Editing a minibinder against a Planctomycetota thioesterase domain-containing protein

The target, a thioesterase domain-containing protein from Planctomycetota, or possibly one domain of it: MAFRRDPKTPAMTTDLPQHVFRLRVRYDECDPMGLVHHSNYLRYFEIGRTEFLRSSGGRYREVEEAGLYVVVVHIDCRYRASARYDDEIDIVTRIAKITAAKIIHEYEIRRGDEVLVQATVTLAVIDKTGRLQRVPEALLT

The starting binder, 66 residues long: RNPEFSFSVDGPFPFGSDFLDKLVRAIRAAVDKGASEEELEKIAEEFEAAAEKEGKPIRITIEVFQ

A model of the two together, with the target as the first chain:
Amino acid sequence: MAFRRDPKTPAMTTDLPQHVFRLRVRYDECDPMGLVHHSNYLRYFEIGRTEFLRSSGGRYREVEEAGLYVVVVHIDCRYRASARYDDEIDIVTRIAKITAAKIIHEYEIRRGDEVLVQATVTLAVIDKTGRLQRVPEALLT
Amino acid sequence: RNPEFSFSVDGPFPFGSDFLDKLVRAIRAAVDKGASEEELEKIAEEFEAAAEKEGKPIRITIEVFQ
């Protein structure tokens, strides 16, 4: 089946969908100096993609109930600056590419106009036996 | 200020959030102690070796800035 486009086509190029989720940094996300621990940004990425799917009416739980699981097969992450306790940050999730087999997200963690962390993550879909599956239509957002 | 660094993990096999958490914590701890490039490469090699022992080879790159 040919890939179906959204009803609206971008003017110059295919503009990639993105979503912004704002949260306030909590104390338990930080090290003793009040800075978000580097590993916790991985959780922010997961929050960002989960809320992105939710914003279009999808739910990862429903995909999992159908026996399909989203797994990470590549990450590249650059830490440039730190968020602090009580900062408001934006988790920007952009769908950089979707193929039949993989989804590539780009992430930025921002504080206002300042980019704190950037990442690219490649996701694959597997079944309960660990076999690769096609990306289901429910994840095409 | 937190140290600036980047890392990547690439492989045909999936890796979990627990694996990434341990890797990032190990890198951060080493960077905090002023680890050399060789010491960081050793960390990457240790995590790669553990993954290969489980039959799930991956490749890890670590880079420190400034």
């Amino acid at each position: 089946m040919a890939f179906r486009r959204d009803p609206k086509t971008p003017a110059m190029t295919t503009d990639l969908p993105q979503h912004v989720f704002r949260l306030r940094v909590r104390y338990d996300e930080c090290d003793p100096m009040g800075l978000v621990h580097h590993s916790n940004y991985l959780r922010y990425f997961e929050i960002g993609r989960t809320e992105f799917l939710r914003s279009s009416g999808g739910r990862y739980r429903e995909v999992e109930e159908a026996g399909l699981y989203v797994v990470v097969v590549h990450i590249d992450c650059r830490y440039r600056a730190s968020a602090r306790y009580d900062d408001e940050i934006d988790i920007v999730t952009r769908i950089a590419k979707i193929t039949a087999a993989k989804i590539i997200h780009e992430y930025e963690i921002r504080r206002g106009d300042e980019v704190l962390v950037q990442a690219t993550v490649t996701l694959a879909v597997i079944d309960k036996t660990g076999r690769l599956q096609r990306v289901p239509e429910a994840l095409l957002t | 200020r937190n140290p600036e660094f980047s890392f990547s993990v690439d492989g045909p096999f999936p890796f979990g959030s627990d694996f990434l958490d341990k890797l990032v914590r190990a890198i951060r701890a080493a960077v905090d102690k002023g680890a050399s490039e060789e010491e960081l490469e050793k960390i990457a090699e240790e995590f790669e070796a553990a993954a290969e022992k489980e039959g799930k080879p991956i490749r890890i790159t670590i880079e420190v800035f400034q």

The site centred on a target strand running from Val70 to Tyr79, beside a helix bearing His38, Ser39 and Leu42. The binder's first strand paired with the target strand through the backbones of Phe5, Phe7 and Val9. Its following loop reached target Val71 to Val73, while its first helix lay against target His38 and Ser39. All structures and outcomes here were computed, so even plausible effects on binding remain unmeasured predictions.

Each variant was built on the best design so far, called the current lead, and compared with it.

The first variant, S8Y/D10W/F13E, underperformed the starting design in silico by a wide margin. Binder Asp10 had hydrogen-bonded to target His74; now Trp10 rested against that histidine and Tyr8 supplied a hydrogen bond. Glu13 made no lasting contact, and binder Glu4 lost its salt bridge to target Arg78. Two large rings may have crowded the strand, although their effect could not be separated from that of the new charge.

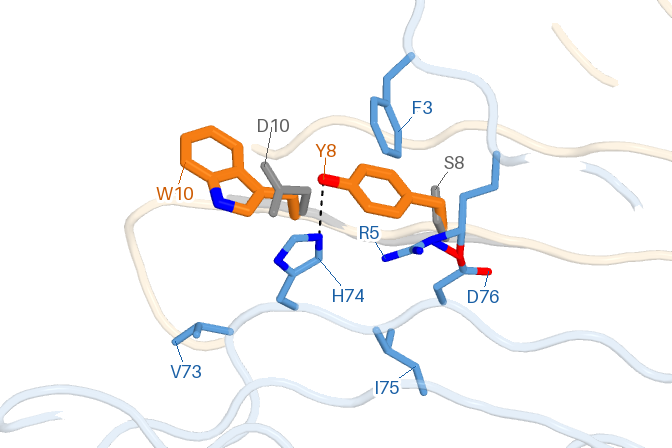
S8Y and D10W, with old side chains in gray, new ones in orange and target residues, including His74 and Asp76, in blue. The close-ups each come from a single predicted structure, whose polar contacts are dashed; the text counts only contacts that most of the models share.

F5L/S8H/D21N also fell far short in silico. Leu5 kept its hold on target Tyr79 but lost the phenylalanine's contact with target His38. His8 lay against target His74 instead of Asp76, and Asn21 touched target Ser39 without the former hydrogen bond. A looser fit against the target helix was one plausible cause.

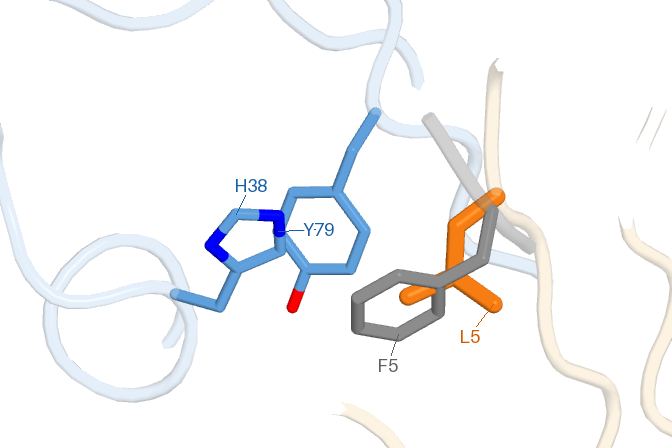
F5L beside target His38 and Tyr79.

With E4D/F7Q/F13M, the design underperformed heavily. Asp4 preserved the salt bridge, but Gln7, though hydrogen-bonded to target Tyr79, no longer covered target Ile75 and Cys77, a nonpolar patch that probably suited an amide poorly. Met13 spread across target Val72 to Ile75, while the binder shifted and its Phe15 lost a backbone hydrogen bond to target Val72.

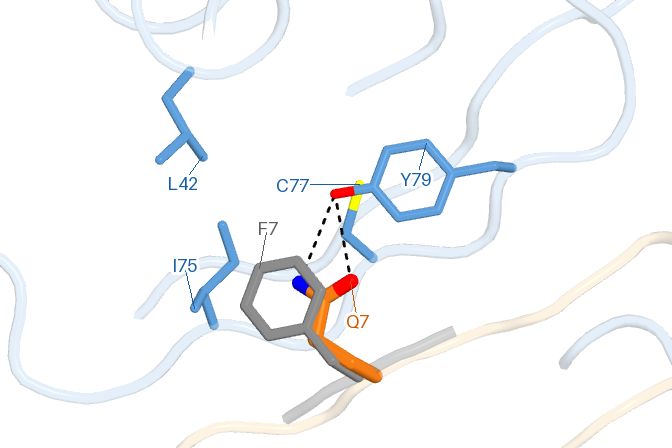
F7Q among target Leu42, Ile75, Cys77 and Tyr79.

E4K/V9A/F13L performed about level with the current lead and was not kept. Lys4 gave up the salt bridge to target Arg78, and Ala9 lost its packing against target Ile75 while retaining its backbone bonds. Leu13, like the phenylalanine, only grazed target Val73. Either the lost contacts mattered little or new ones compensated, such as a salt bridge between binder Glu63 and target Arg4.

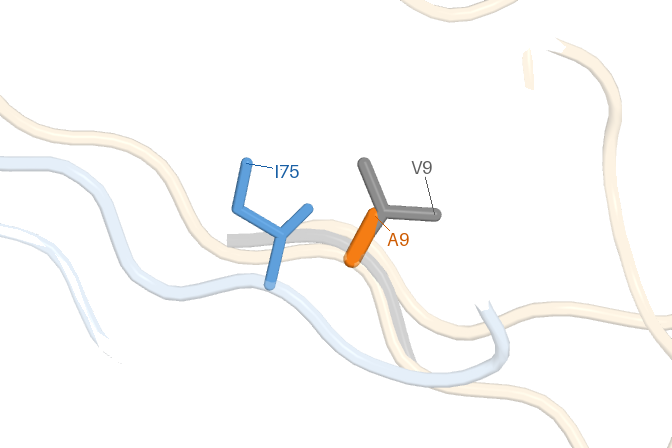
V9A next to target Ile75.

R1S/F13I/F15L outperformed the starting design in silico and became the current lead. The backbone hydrogen bond to target Val72 passed from binder residue 15 to Ile13. Leu15 settled against target Arg49 and Val70, away from the stretch that Phe15 had covered, and Ser1 dropped a faint contact with target Leu35. Branching close to the backbone makes isoleucine favor extended conformations, so it may have helped the loop continue the strand pairing, but none of these edits was tested alone.

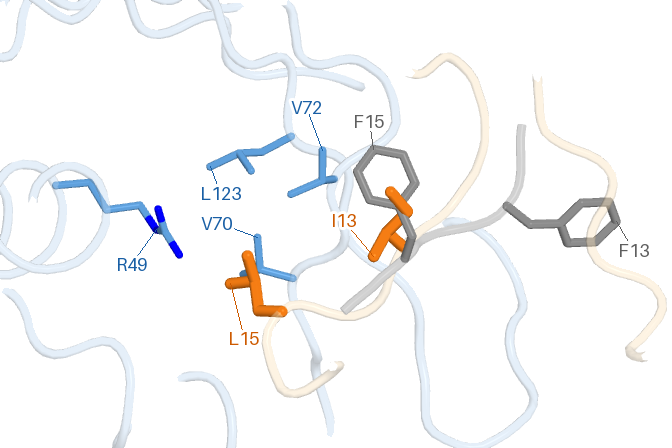
F15L and F13I near target Arg49, Val70, Val72 and Leu123, with the old binder laid onto the new pose.

P3A/F5Y/D10Y made little difference in silico, and the current lead stayed. Ala3 lost the proline's contacts with target His38, whereas Tyr5 added a hydrogen bond to that histidine and kept the ring's packing against it and target Tyr79. Tyr10 exchanged a hydrogen bond to target His74 for packing. Position 5 seemed to accept another aromatic ring, though gains and losses may have cancelled.

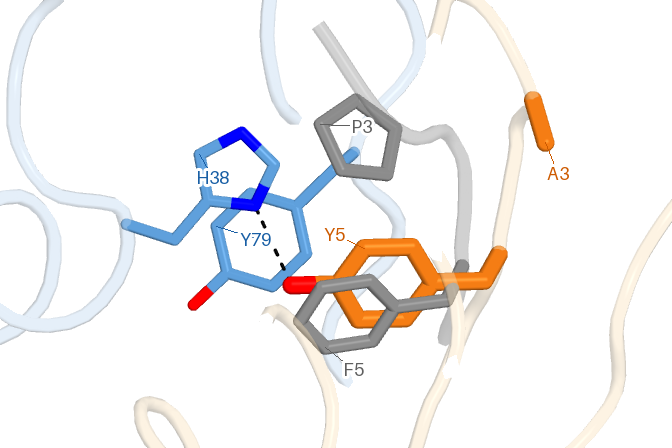
F5Y and P3A with target His38 and Tyr79.

Next, P12I/G16N/F65H outperformed the current lead, and all three edits were carried forward. Where Pro12 had only brushed target Val72, Ile12 packed against target Val71. Asn16, like the glycine, had no stable partner on the target, and His65 lay against target Arg78 as the phenylalanine had. The new hydrophobic contact offered the most visible explanation, without proving that P12I was responsible.

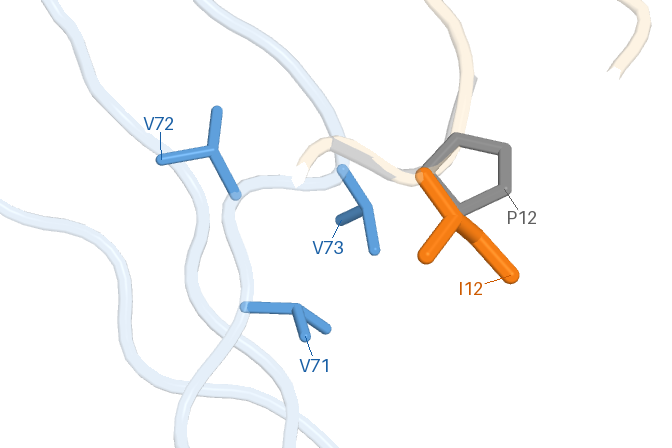
P12I alongside target Val71, Val72 and Val73.

V9I/D10S/R25L underperformed the new lead by a large margin. Ile9 kept its backbone pairing with target Ile75 but lost the packing, and Ser10 still hydrogen-bonded to target His74. Leu25 abandoned the arginine's contact with target His37 and its hydrogen bond to target Ser39, which a hydrocarbon side chain cannot make. Binder Leu15 also left target Arg49 and Val70, so several regions may have shared the cost.

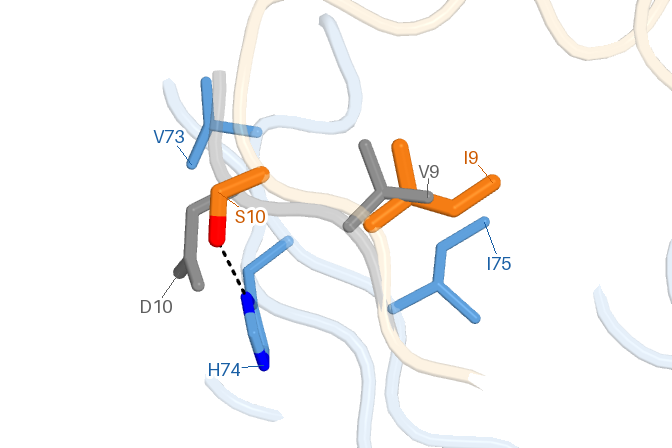
V9I and D10S opposite target Val73, His74 and Ile75.

A steep drop in silico followed F5Q/F7W/V24S. Trp7 added contact with target Leu42 and a hydrogen bond to target Tyr79. However, Gln5 retained only its backbone bond, and Ser24 hardly reached target His38 and Ser39, where the valine had packed. Extra contacts at one position apparently could not offset turning two nonpolar neighbors polar.

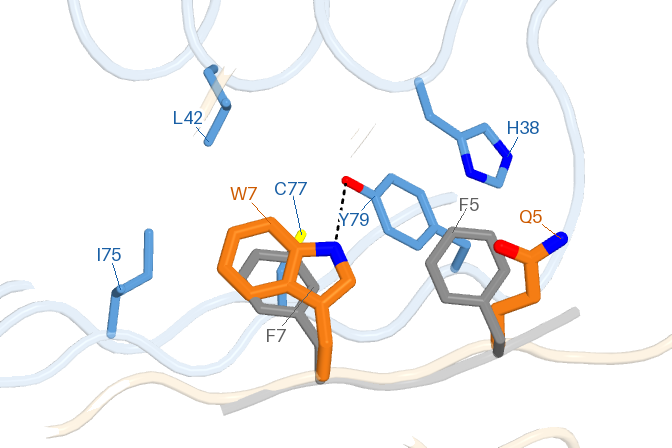
F7W and F5Q amid target His38, Leu42, Ile75, Cys77 and Tyr79.

E4D/I13F/V24S likewise underperformed badly. Asp4 kept the glutamate's contacts, but restoring Phe13 removed the backbone hydrogen bond to target Val72, and Ser24 again made only glancing contact with the target helix. Binder Ile12 also lost target Val71, and binder Phe7 lost target Ile75. This was consistent with roles for both Ile13 and Val24 in the binder, without separating them.

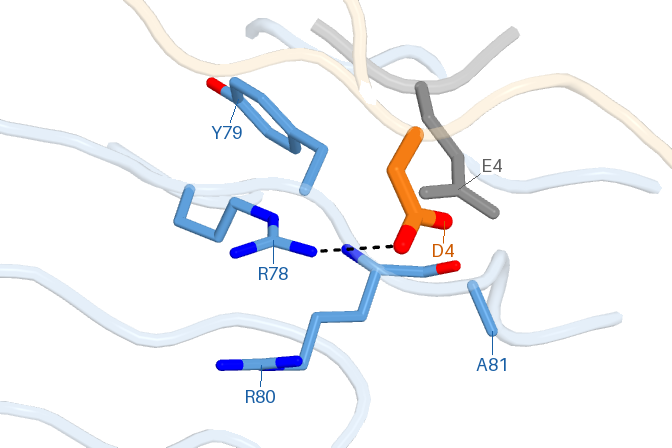
E4D near target Arg78, Tyr79, Arg80 and Ala81.

N2H/D21N/H65Q roughly matched the current lead and was set aside. His2 lost contact with target Leu35, Gln65 hydrogen-bonded to target Arg78 in place of packing, and binder Glu4 lost its salt bridge to that arginine. Binder residue 21 was by now only skimming target Ser39 and Leu42, so there was probably little to lose by removing its charge.

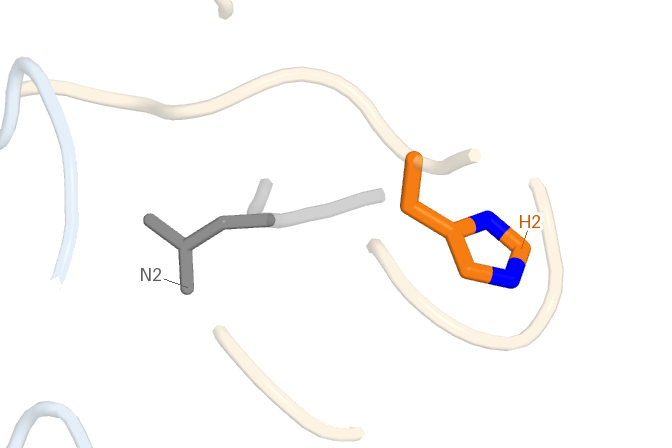
N2H, with the old binder laid onto the new pose and no target residue close enough to draw.

The variant N2Q/G11L/P14F greatly underperformed in silico. Gln2 loosened the contact with target Leu35, Leu11 kept the backbone bond to target Val73, and Phe14 found target Ile126. Yet binder Ile12 came off target Val71, binder Ile13 lost its bond to target Val72, and binder Leu15 left target Arg49. Glycine permits unusual backbone angles and proline restricts them, so replacing both may have reshaped the loop.

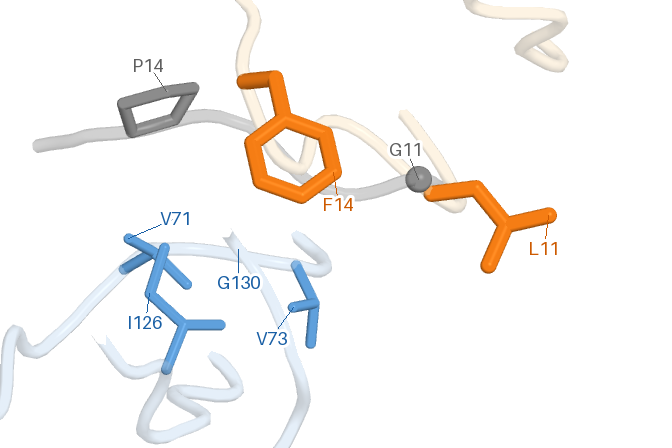
G11L and P14F with target Val71, Val73, Ile126 and Gly130.

F5E/F7V/R28T landed far below the current lead. No reliable bound arrangement emerged, leaving the new contacts unknown. The edits removed both rings that had covered target His38, Ile75, Cys77 and Tyr79, along with an arginine that had formed a salt bridge to target Asp31 and a hydrogen bond to target His38. Together they probably stripped away too much of the interface.

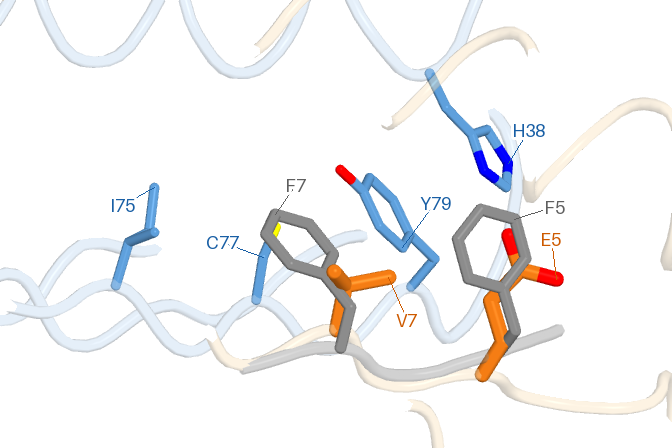
F5E and F7V shown with target His38, Ile75, Cys77 and Tyr79.

N2H/F7Y/L20E underperformed sharply as well. His2 again lost target Leu35, as it had in a neutral variant, and Tyr7 reproduced the phenylalanine's contacts. Glu20 lay against target Leu42, whereas the leucine had packed against target Ile75. Placing a carboxylate in these nonpolar surroundings was a likely penalty, although the added hydroxyl of Tyr7 could also have contributed.

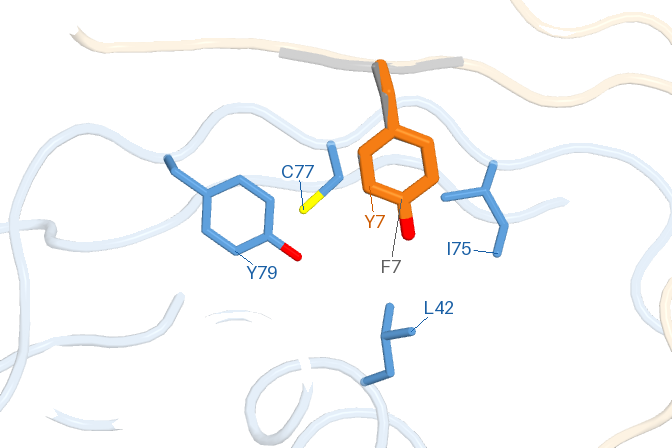
F7Y among target Leu42, Ile75, Cys77 and Tyr79.

For P3K/S8R/L15H, the result was plain underperformance. Arg8 gained a salt bridge to target Asp76, but Lys3 lost the backbone hydrogen bond to target His38. His15 gave up the leucine's packing against target Arg49 and Val70, and binder Ile12 lost target Val71. The salt bridge from binder Arg28 to target Asp31 also disappeared. One new charge pair seemingly did not repay these losses.

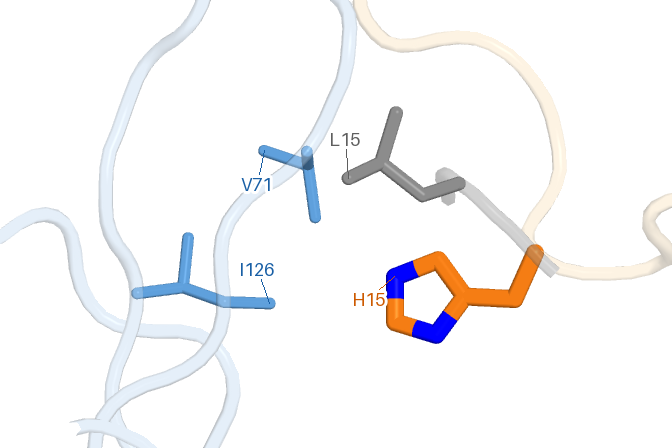
L15H near target Val71 and Ile126, with the old binder laid onto the new pose.

F5L/S8R/G11P underperformed severely in silico. The binder could not be placed with confidence, so only the old contacts offered clues. Binder Gly11 had made a backbone hydrogen bond to target Val73, and proline, which is rigid and lacks an amide hydrogen, may have disrupted that pairing. Losing the ring at binder position 5 may have added to the damage.

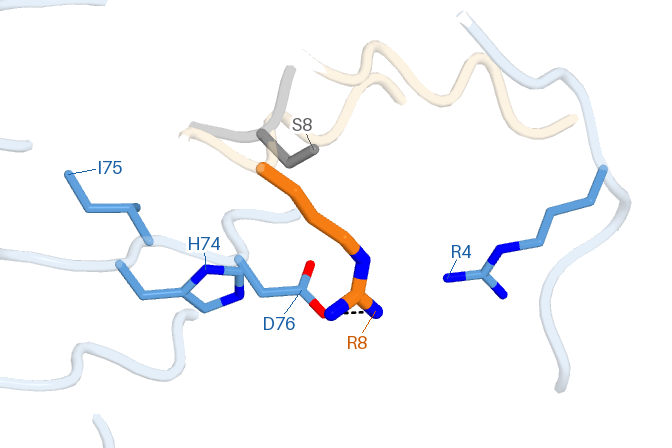
S8R with target Arg4, His74, Ile75 and Asp76.

The best design overall carried R1S/P12I/F13I/F15L/G16N/F65H. It outperformed the starting design in silico, and its interface was predicted with confidence.

Its sequence: SNPEFSFSVDGIIPLNSDFLDKLVRAIRAAVDKGASEEELEKIAEEFEAAAEKEGKPIRITIEVHQ

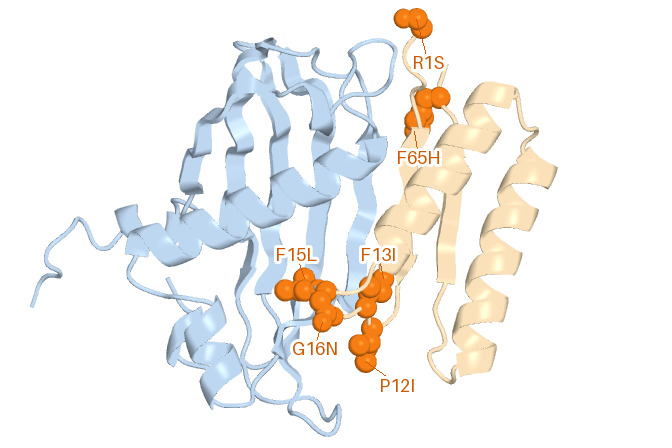
The whole final complex, with the target in pale blue, the binder in pale orange and side chains that differ from the start as orange spheres.

The predictions favored a binder that paired its backbone with target Tyr79, Cys77, Ile75, Val73 and Val72 through positions 5, 7, 9, 11 and 13. On the binder strand, they favored an aromatic ring at 5, phenylalanine at 7, serine at 8 and a compact nonpolar residue at 9. In the loop, they favored Gly11 and Pro14, with aliphatic side chains at 12, 13 and 15. On the binder helix, the preferred pattern was nonpolar Leu20 and Val24, with Arg25 and Arg28 reaching target Ser39, His38 and Asp31. Binder positions 2, 4 and 65 appeared more forgiving.

Because edits always came in groups, these preferences remained inferences. With that caution, the predictions argued against polar replacements for the binder's central rings or nonpolar helix contacts, bulky residues at position 8, and loop edits that gained a new contact at the expense of backbone pairing.